# A nanobody against a Flavobacteriaceae SRPBCC protein

Let's begin with the surface our nanobody covers. The target, an SRPBCC domain-containing protein from Flavobacteriaceae, offers a patch where strands, loops and helices meet, rich in aromatic rings and methionines, with polar side chains among them.

The target sequence: MKSNVIFDFKTDKKTNSILVKRSFNANLALVWDAWTKAEILDRWWAPEGYRSTTKSLNFVEGGMRHYRMQGPNNFEMWGITTYDKISYHKNYSGKEYSADEFAKVSTELPPSVYLIRFYKQKELTLIEHMTTYNSLNDLEQSLQYGFEEGMLGAFDRLDSFLDK

The starting nanobody: QVQLVETGGGLVQAGGSLRLSCATSGFLDDNLDVGWYRQAPGKERELVASINRGGRTVYADSVKGRFTISRDNAKNTISLEMNSLKPDDTAVYYCNIKLSGFVPLPNWGQGTQVTVSS

Backbone model:
Amino acid sequence: MKSNVIFDFKTDKKTNSILVKRSFNANLALVWDAWTKAEILDRWWAPEGYRSTTKSLNFVEGGMRHYRMQGPNNFEMWGITTYDKISYHKNYSGKEYSADEFAKVSTELPPSVYLIRFYKQKELTLIEHMTTYNSLNDLEQSLQYGFEEGMLGAFDRLDSFLDK
Amino acid sequence: QVQLVETGGGLVQAGGSLRLSCATSGFLDDNLDVGWYRQAPGKERELVASINRGGRTVYADSVKGRFTISRDNAKNTISLEMNSLKPDDTAVYYCNIKLSGFVPLPNWGQGTQVTVSS
């Protein structure tokens, strides 16, 4: 049974950023694993109707996750998440790139920068996820392409996984 | 990986019309967000028009009433009908397909040049 979970969504046009807050009814170590282990990420981290599949993941500073995003009709795209700073069970940050199947990042598309923080709040784990874009235009594009709806759907799948 | 090829650009006089077309190598469906963007020299790429999941269209203020985005899923084609063109519309035009703004995986084509002379 899912608990009621606060979903707080804020944009800041001065810093080109989106801050999302969500609580999960699970201990911090499990929530951390869900964000940092390929086998769990592949179960929840995608828009509705799509699935990410990790090709490789090395969760260390300087490492990366190389993944394929697959959807209906043999549709696929590739991405890279870098892990630039890691504070175990507290936070990590890096960049999100568009890429190809050979891990070549796009040279024409700047990455977004992310920071995710994990907090223990009694029996819950609070996530603060911040994305910063290179420009206001990139932020506005992300909002127009359903950032909130996509993230809500992915977090709901994670919540369902954790409720087991 | 999905391939995108833009066509239909060219030189046109102000007040004229063009129709841009974007052929995709993957199957389109209504669950994909699709869009047209443009980039003038020295400027950032900006949204021109999009069709979001659920069929909602969004247009930049500068093109509302003049441009129409459409998709034909059976033909794997995204189109941009451009009317009443102005010199300020001069740019390279790109189509893209995006799963969600949450997942930063835009897929771009090579672009097609549109030049509007006065």

We number sequentially along each chain, without an antibody scheme. The binder's CDR3 lies across target W45, P47, M69 and M77, and its CDR1 meets target N73 and F75. CDR2 and the framework face the target helix bearing Q141, Q144 and Y145.

Every structure and binding effect here comes from calculation, not experiment. Each variant is built on the working design, the best so far, and compared with it. Edits always name binder residues.

## K98→R + P104→R

These two CDR3 edits leave predicted affinity about where it was. Arginine 98 rests against target Y145, as lysine did. At 104, proline's contact with target E96 gives way to a salt bridge with D138 and a hydrogen bond to the P110 backbone. Those attractive contacts bring no net gain, so we keep the starting design.

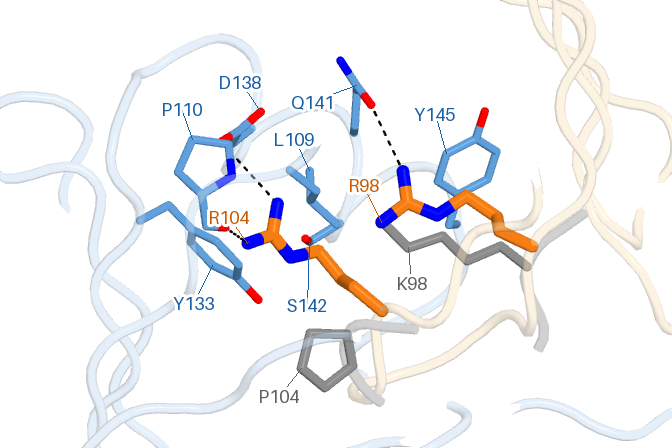
P104→R and K98→R, with old side chains gray, new ones orange and target residues, including L109, D138 and Y145, blue. Throughout, dashed lines are the polar contacts of just the one model drawn; the text counts only contacts that most of the models share.

## D29→K + G101→T

The calculation strongly disfavors this pair. Originally, D29 in CDR1 hydrogen-bonds to target N73, while G101 in CDR3 uses its backbone to bond with target S142 and Y145. The variant cannot be placed reliably. Reversing a charge or crowding a close backbone approach could each be responsible.

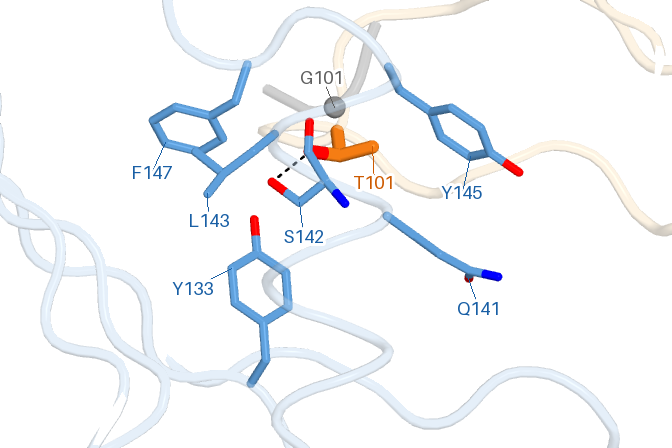
G101→T near target S142, Y145 and F147.

## L32→I

This CDR1 edit is predicted to weaken binding. Leucine lies against target F75; with isoleucine, the binding geometry becomes uncertain. Branching nearer the backbone may fit poorly here, but we have no dependable contacts to check.

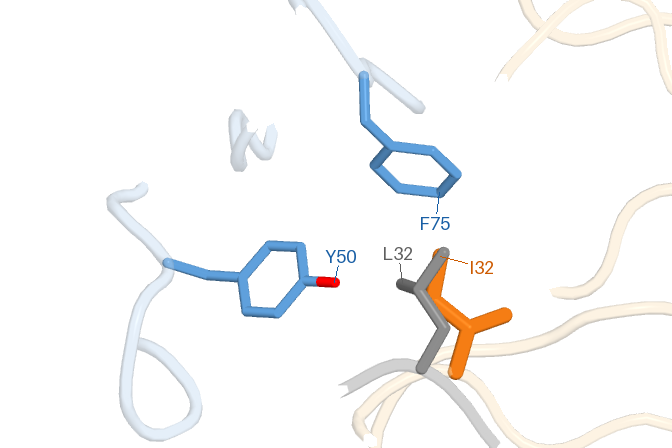
L32→I beside target Y50 and F75.

## D29→Y + R53→Y

Predicted affinity falls with these two tyrosines. They replace CDR1's hydrogen-bond partner for target N73 and a CDR2 arginine that only grazes target E48. No trustworthy arrangement emerges, so the cause stays open.

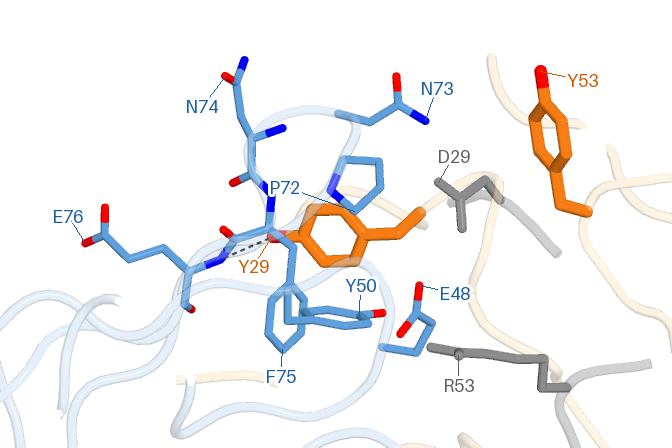
D29→Y and R53→Y near target E48, P72 and N73.

## P104→R + P106→A

Replacing both CDR3 prolines is predicted to improve binding greatly. R104 again reaches target D138 and the P110 backbone, and also hydrogen-bonds to Q141. Where P106 only brushed the target, A106 makes a backbone hydrogen bond to target S98.

Proline lacks a backbone NH and restricts the chain, so removing it plausibly lets the loop settle against that strand. Since R104 brought no gain alongside R98, position 106 looks important, though it is not tested alone. This becomes the working design.

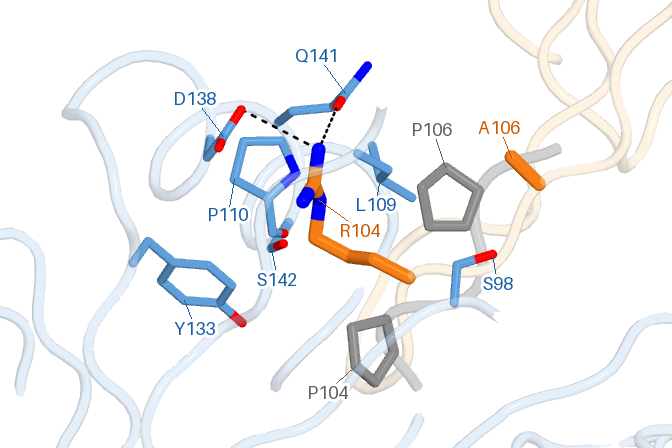
P104→R and P106→A with target S98, P110, D138 and Q141.

## G101→F + L105→M

Predicted binding hardly moves with these CDR3 edits. Glycine 101, by now only loosely in contact, becomes a ring lying against target W45, A46, P47 and A154, while the binder's F102 loses A46 and P47. Methionine 105 keeps target M69 and M77 and trades S98 for Y67 and W78. The loop seems mostly to redistribute its contacts, and we keep neither edit.

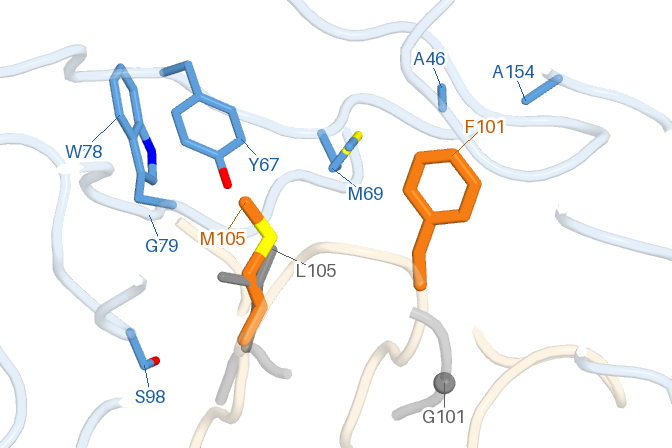
L105→M and G101→F among target A46, Y67, M69, W78 and A154.

## R104→L

The calculation shows no clear preference for this edit. Leucine retains contact with target L109 but gives up the salt bridge and hydrogen bonds. So arginine's charge appears dispensable here, perhaps because its polar contacts only just repay the cost of shedding water. R104 stays.

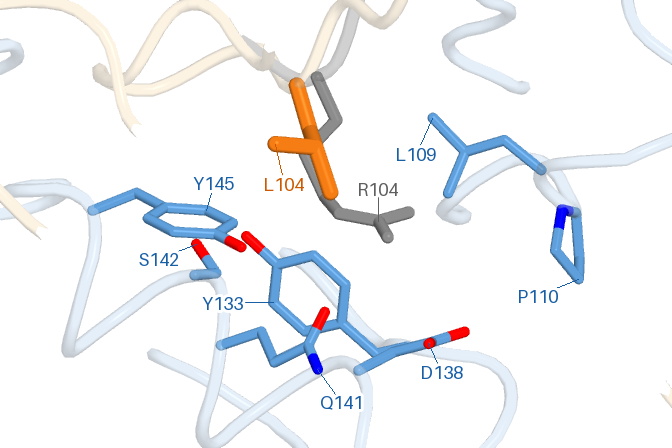
R104→L near target L109, P110 and D138.

## V58→L + K98→R

This pair is predicted to strengthen binding. In CDR2, valine has no lasting contact, whereas the longer leucine reaches target Q144. In CDR3, a loosely engaged lysine becomes an arginine lying against target L109 and Y145. The binder's Y37 and S50 also gain hydrogen bonds to target Q141 and Q144, respectively. Extra reach toward this helix may be the benefit, though we cannot divide the credit. Both edits go forward.

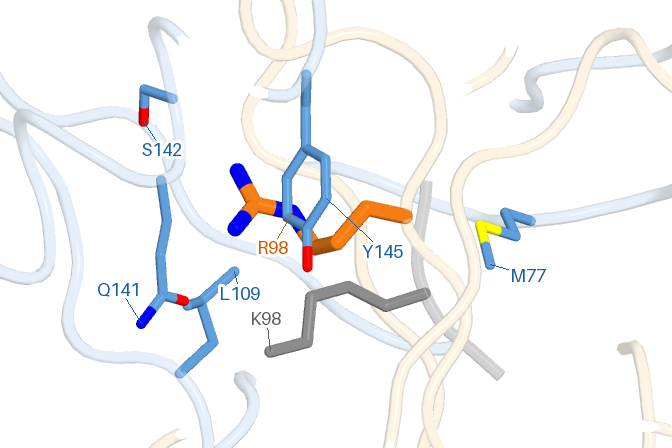
K98→R beside target L109, Q141 and Y145.

## F102→Q

Predicted affinity rises with this single CDR3 edit. Phenylalanine sits in a largely nonpolar site formed by target W45, A46, F147, G150, M151 and A154. Glutamine keeps all but the alanines and adds a hydrogen bond to the W45 backbone. Next door in the loop, S100 gains one to the target's Y145 backbone.

The likely lesson is that even a greasy site has polar backbone atoms, which a long side chain with a polar tip can satisfy. Q102 joins the working design.

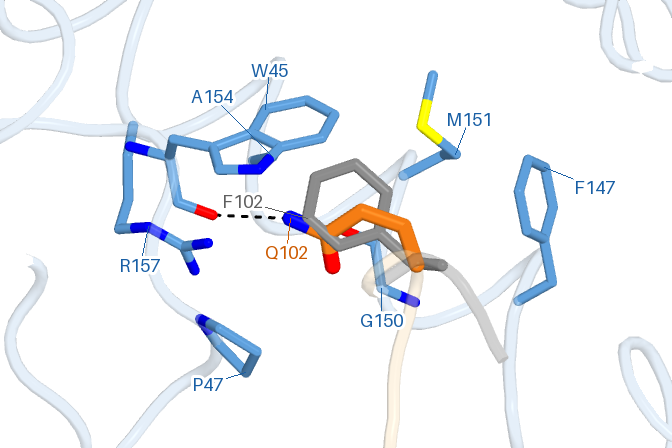
F102→Q among target W45, F147, G150 and M151.

## D29→E + N52→M

Together these are predicted to impair binding. Position 29 in CDR1 is marginal before and after. In CDR2, methionine touches target Q144 and Y145 but cannot reproduce asparagine's hydrogen bond to the Q144 backbone, and framework Y37 loses its bond to target Y145. Those polar losses are a plausible cause, and we drop the pair.

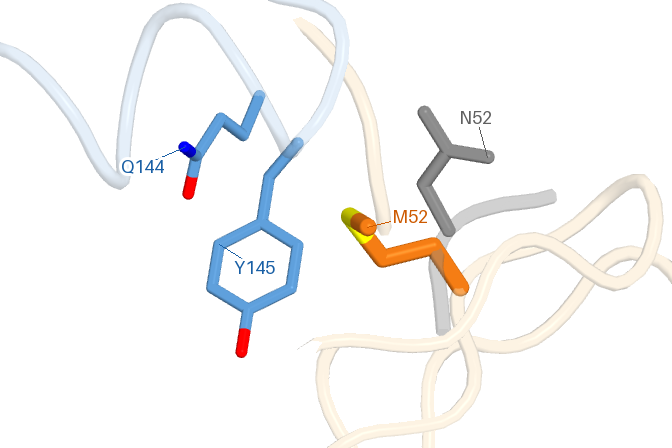
N52→M beside target Q144 and Y145.

## Q102→S + R104→A

Predicted affinity falls sharply with these CDR3 edits. Serine 102 still touches target W45, but loses the backbone hydrogen bond and no longer reaches F147, G150 or M151. Alanine 104 gives up arginine's whole network, including target L109, P110 and D138, and only skims S98. Shortening both probably leaves too much surface unfilled.

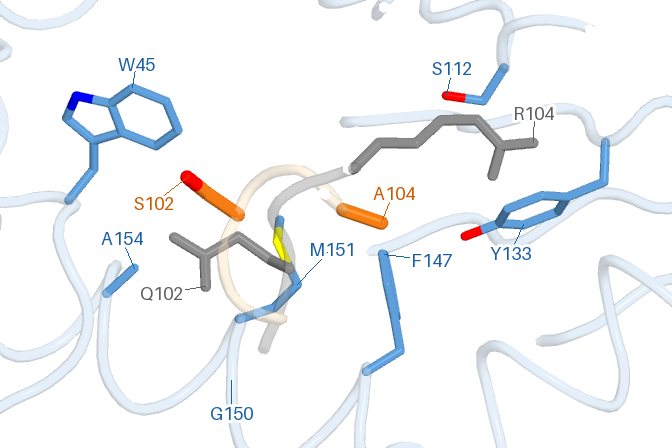
Q102→S and R104→A with target W45, S112, Y133 and M151.

## S50→R

The calculation disfavors this CDR2 edit. Like serine, arginine hydrogen-bonds to target Q144 and touches Y145. The losses are among its neighbors: binder Y37 and L47 let go of target Q141, and N52 loses its bond to the Q144 backbone. The larger side chain may be nudging this face away from the helix.

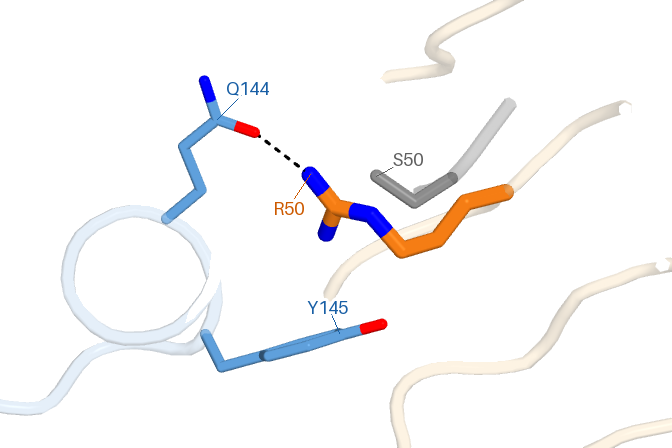
S50→R against target Q144 and Y145.

## Q102→Y + N107→V

Predicted binding is essentially unchanged by these CDR3 edits. Tyrosine preserves the hydrogen bond to the target's W45 backbone and adds one to R157, exchanging F147, G150 and M151 for P47 and M69. Valine touches target M77, as asparagine did. This fits the idea that 102 wants both length and a polar group, but the working design stands.

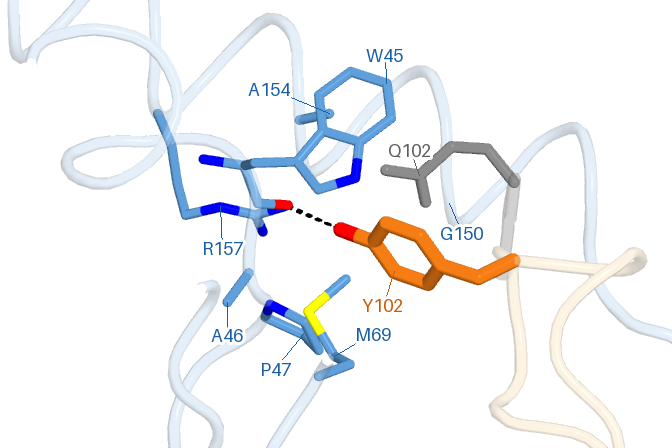
Q102→Y near target W45, P47, M69 and R157.

## R104→P + A106→G

This CDR3 combination is predicted to weaken binding. Glycine keeps alanine's backbone bond to target S98. Proline retains only target E96, losing arginine's side-chain contacts and its own backbone bond to S98. Because leucine was tolerated at 104 earlier, backbone effects seem a likelier explanation than lost charge, although glycine's flexibility may also cost something.

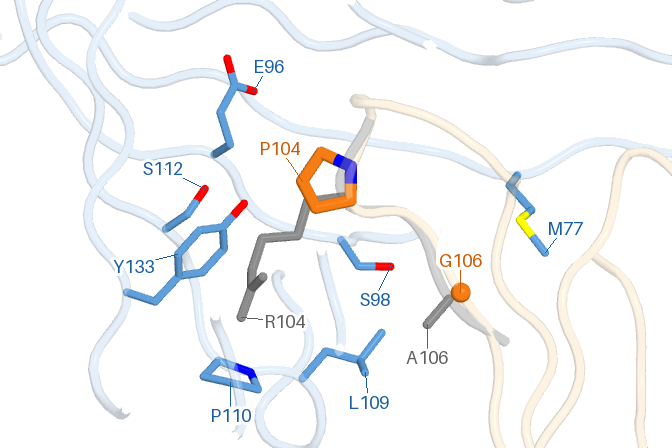
R104→P and A106→G with target E96, S98, L109 and P110.

## Q102→F + R104→P

Restoring these two starting residues is disfavored by the calculation. Phenylalanine regains target A46 and A154 but forfeits the bond to the W45 backbone, and proline again meets only target E96. We have already seen glutamine preferred at 102, so this result cannot tell us proline's share.

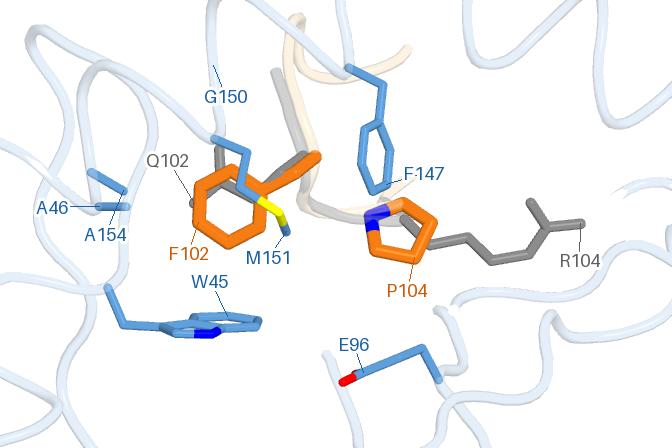
Q102→F and R104→P with target W45, E96, F147 and M151.

## L32→R + S50→D

These edits are predicted to impair binding severely. In CDR1, arginine keeps leucine's contact with target F75 and adds a hydrogen bond to the P72 backbone. In CDR2, aspartate stays against target Y145 but loses serine's bond to Q144. Partly burying two new charges could be expensive, though the contacts alone do not explain so large a drop.

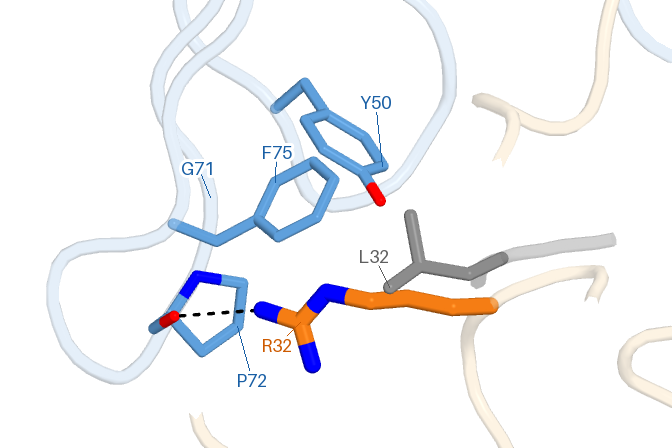
L32→R near target Y50, P72 and F75.

## A106→H

Predicted affinity holds roughly steady with this CDR3 edit. Histidine keeps the backbone bond to target S98 and picks up L109, which the binder's R98 and R104 relinquish. That suggests the backbone matters more at 106 than the side chain. We keep alanine.

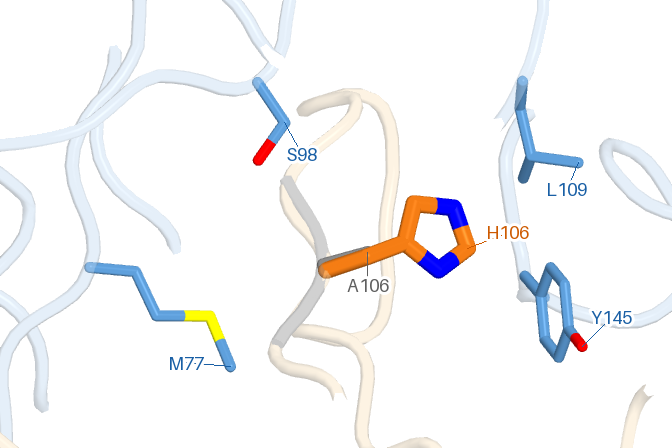
A106→H beside target S98 and L109.

## R56→N + L99→Q

The calculation heavily disfavors this pair. In CDR2, position 56 loses its backbone bond to target Q144 and has no stable contact left. In CDR3, glutamine 99 stays against target P47 and Y50 but swaps M69 for M77. Unlike Q102, it shows no hydrogen bond to the target, so it may be an unsatisfied amide in a nonpolar site. Either edit could contribute, and neither is kept.

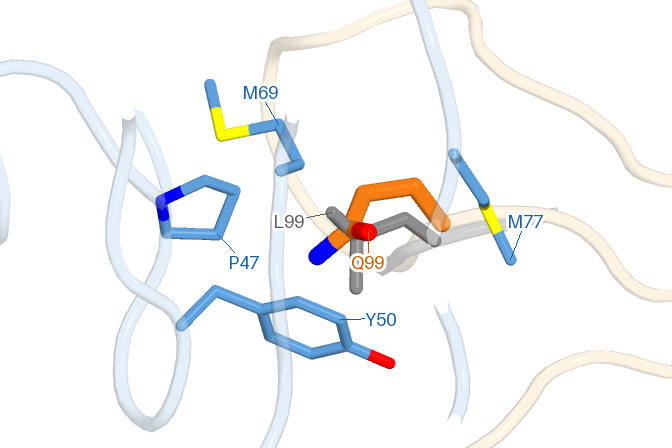
L99→Q among target P47, Y50, M69 and M77.

## What this target wants from a binder

The best design overall carries V58→L + K98→R + F102→Q + P104→R + P106→A. It is predicted to bind far better than the start, with a confidently modelled interface.

Its sequence: QVQLVETGGGLVQAGGSLRLSCATSGFLDDNLDVGWYRQAPGKERELVASINRGGRTLYADSVKGRFTISRDNAKNTISLEMNSLKPDDTAVYYCNIRLSGQVRLANWGQGTQVTVSS

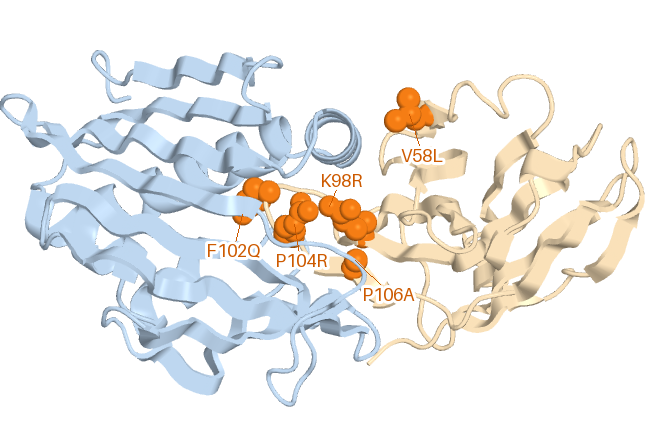
The whole final complex, with the target pale blue, the binder pale orange and the side chains that differ from the start as orange spheres.

CDR3 carries most of this interface. At binder position 102, the predictions favor a long side chain that can hydrogen-bond to the target's W45 backbone: glutamine, with tyrosine a plausible alternative. They favor replacing the prolines at 104 and 106, probably so the backbone can pair with target S98. Arginine or leucine serves at 104, and alanine or histidine at 106. The designs that fare best also keep a nonpolar L99 against target P47, Y50 and M69.

Along the target's Q141, Q144 and Y145, the predictions favor binder L58 and R98 together, with a small, neutral S50 and a hydrogen-bonding N52. In CDR1, they favor leucine at 32, against target F75.

They argue against arginine at 50, isoleucine at 32 and shortening 102 and 104 together. Changes at 29, aspartate at 50, arginine at 32, asparagine at 56, glutamine at 99 and threonine at 101 deserve caution too, though each appears only in a disfavored pair.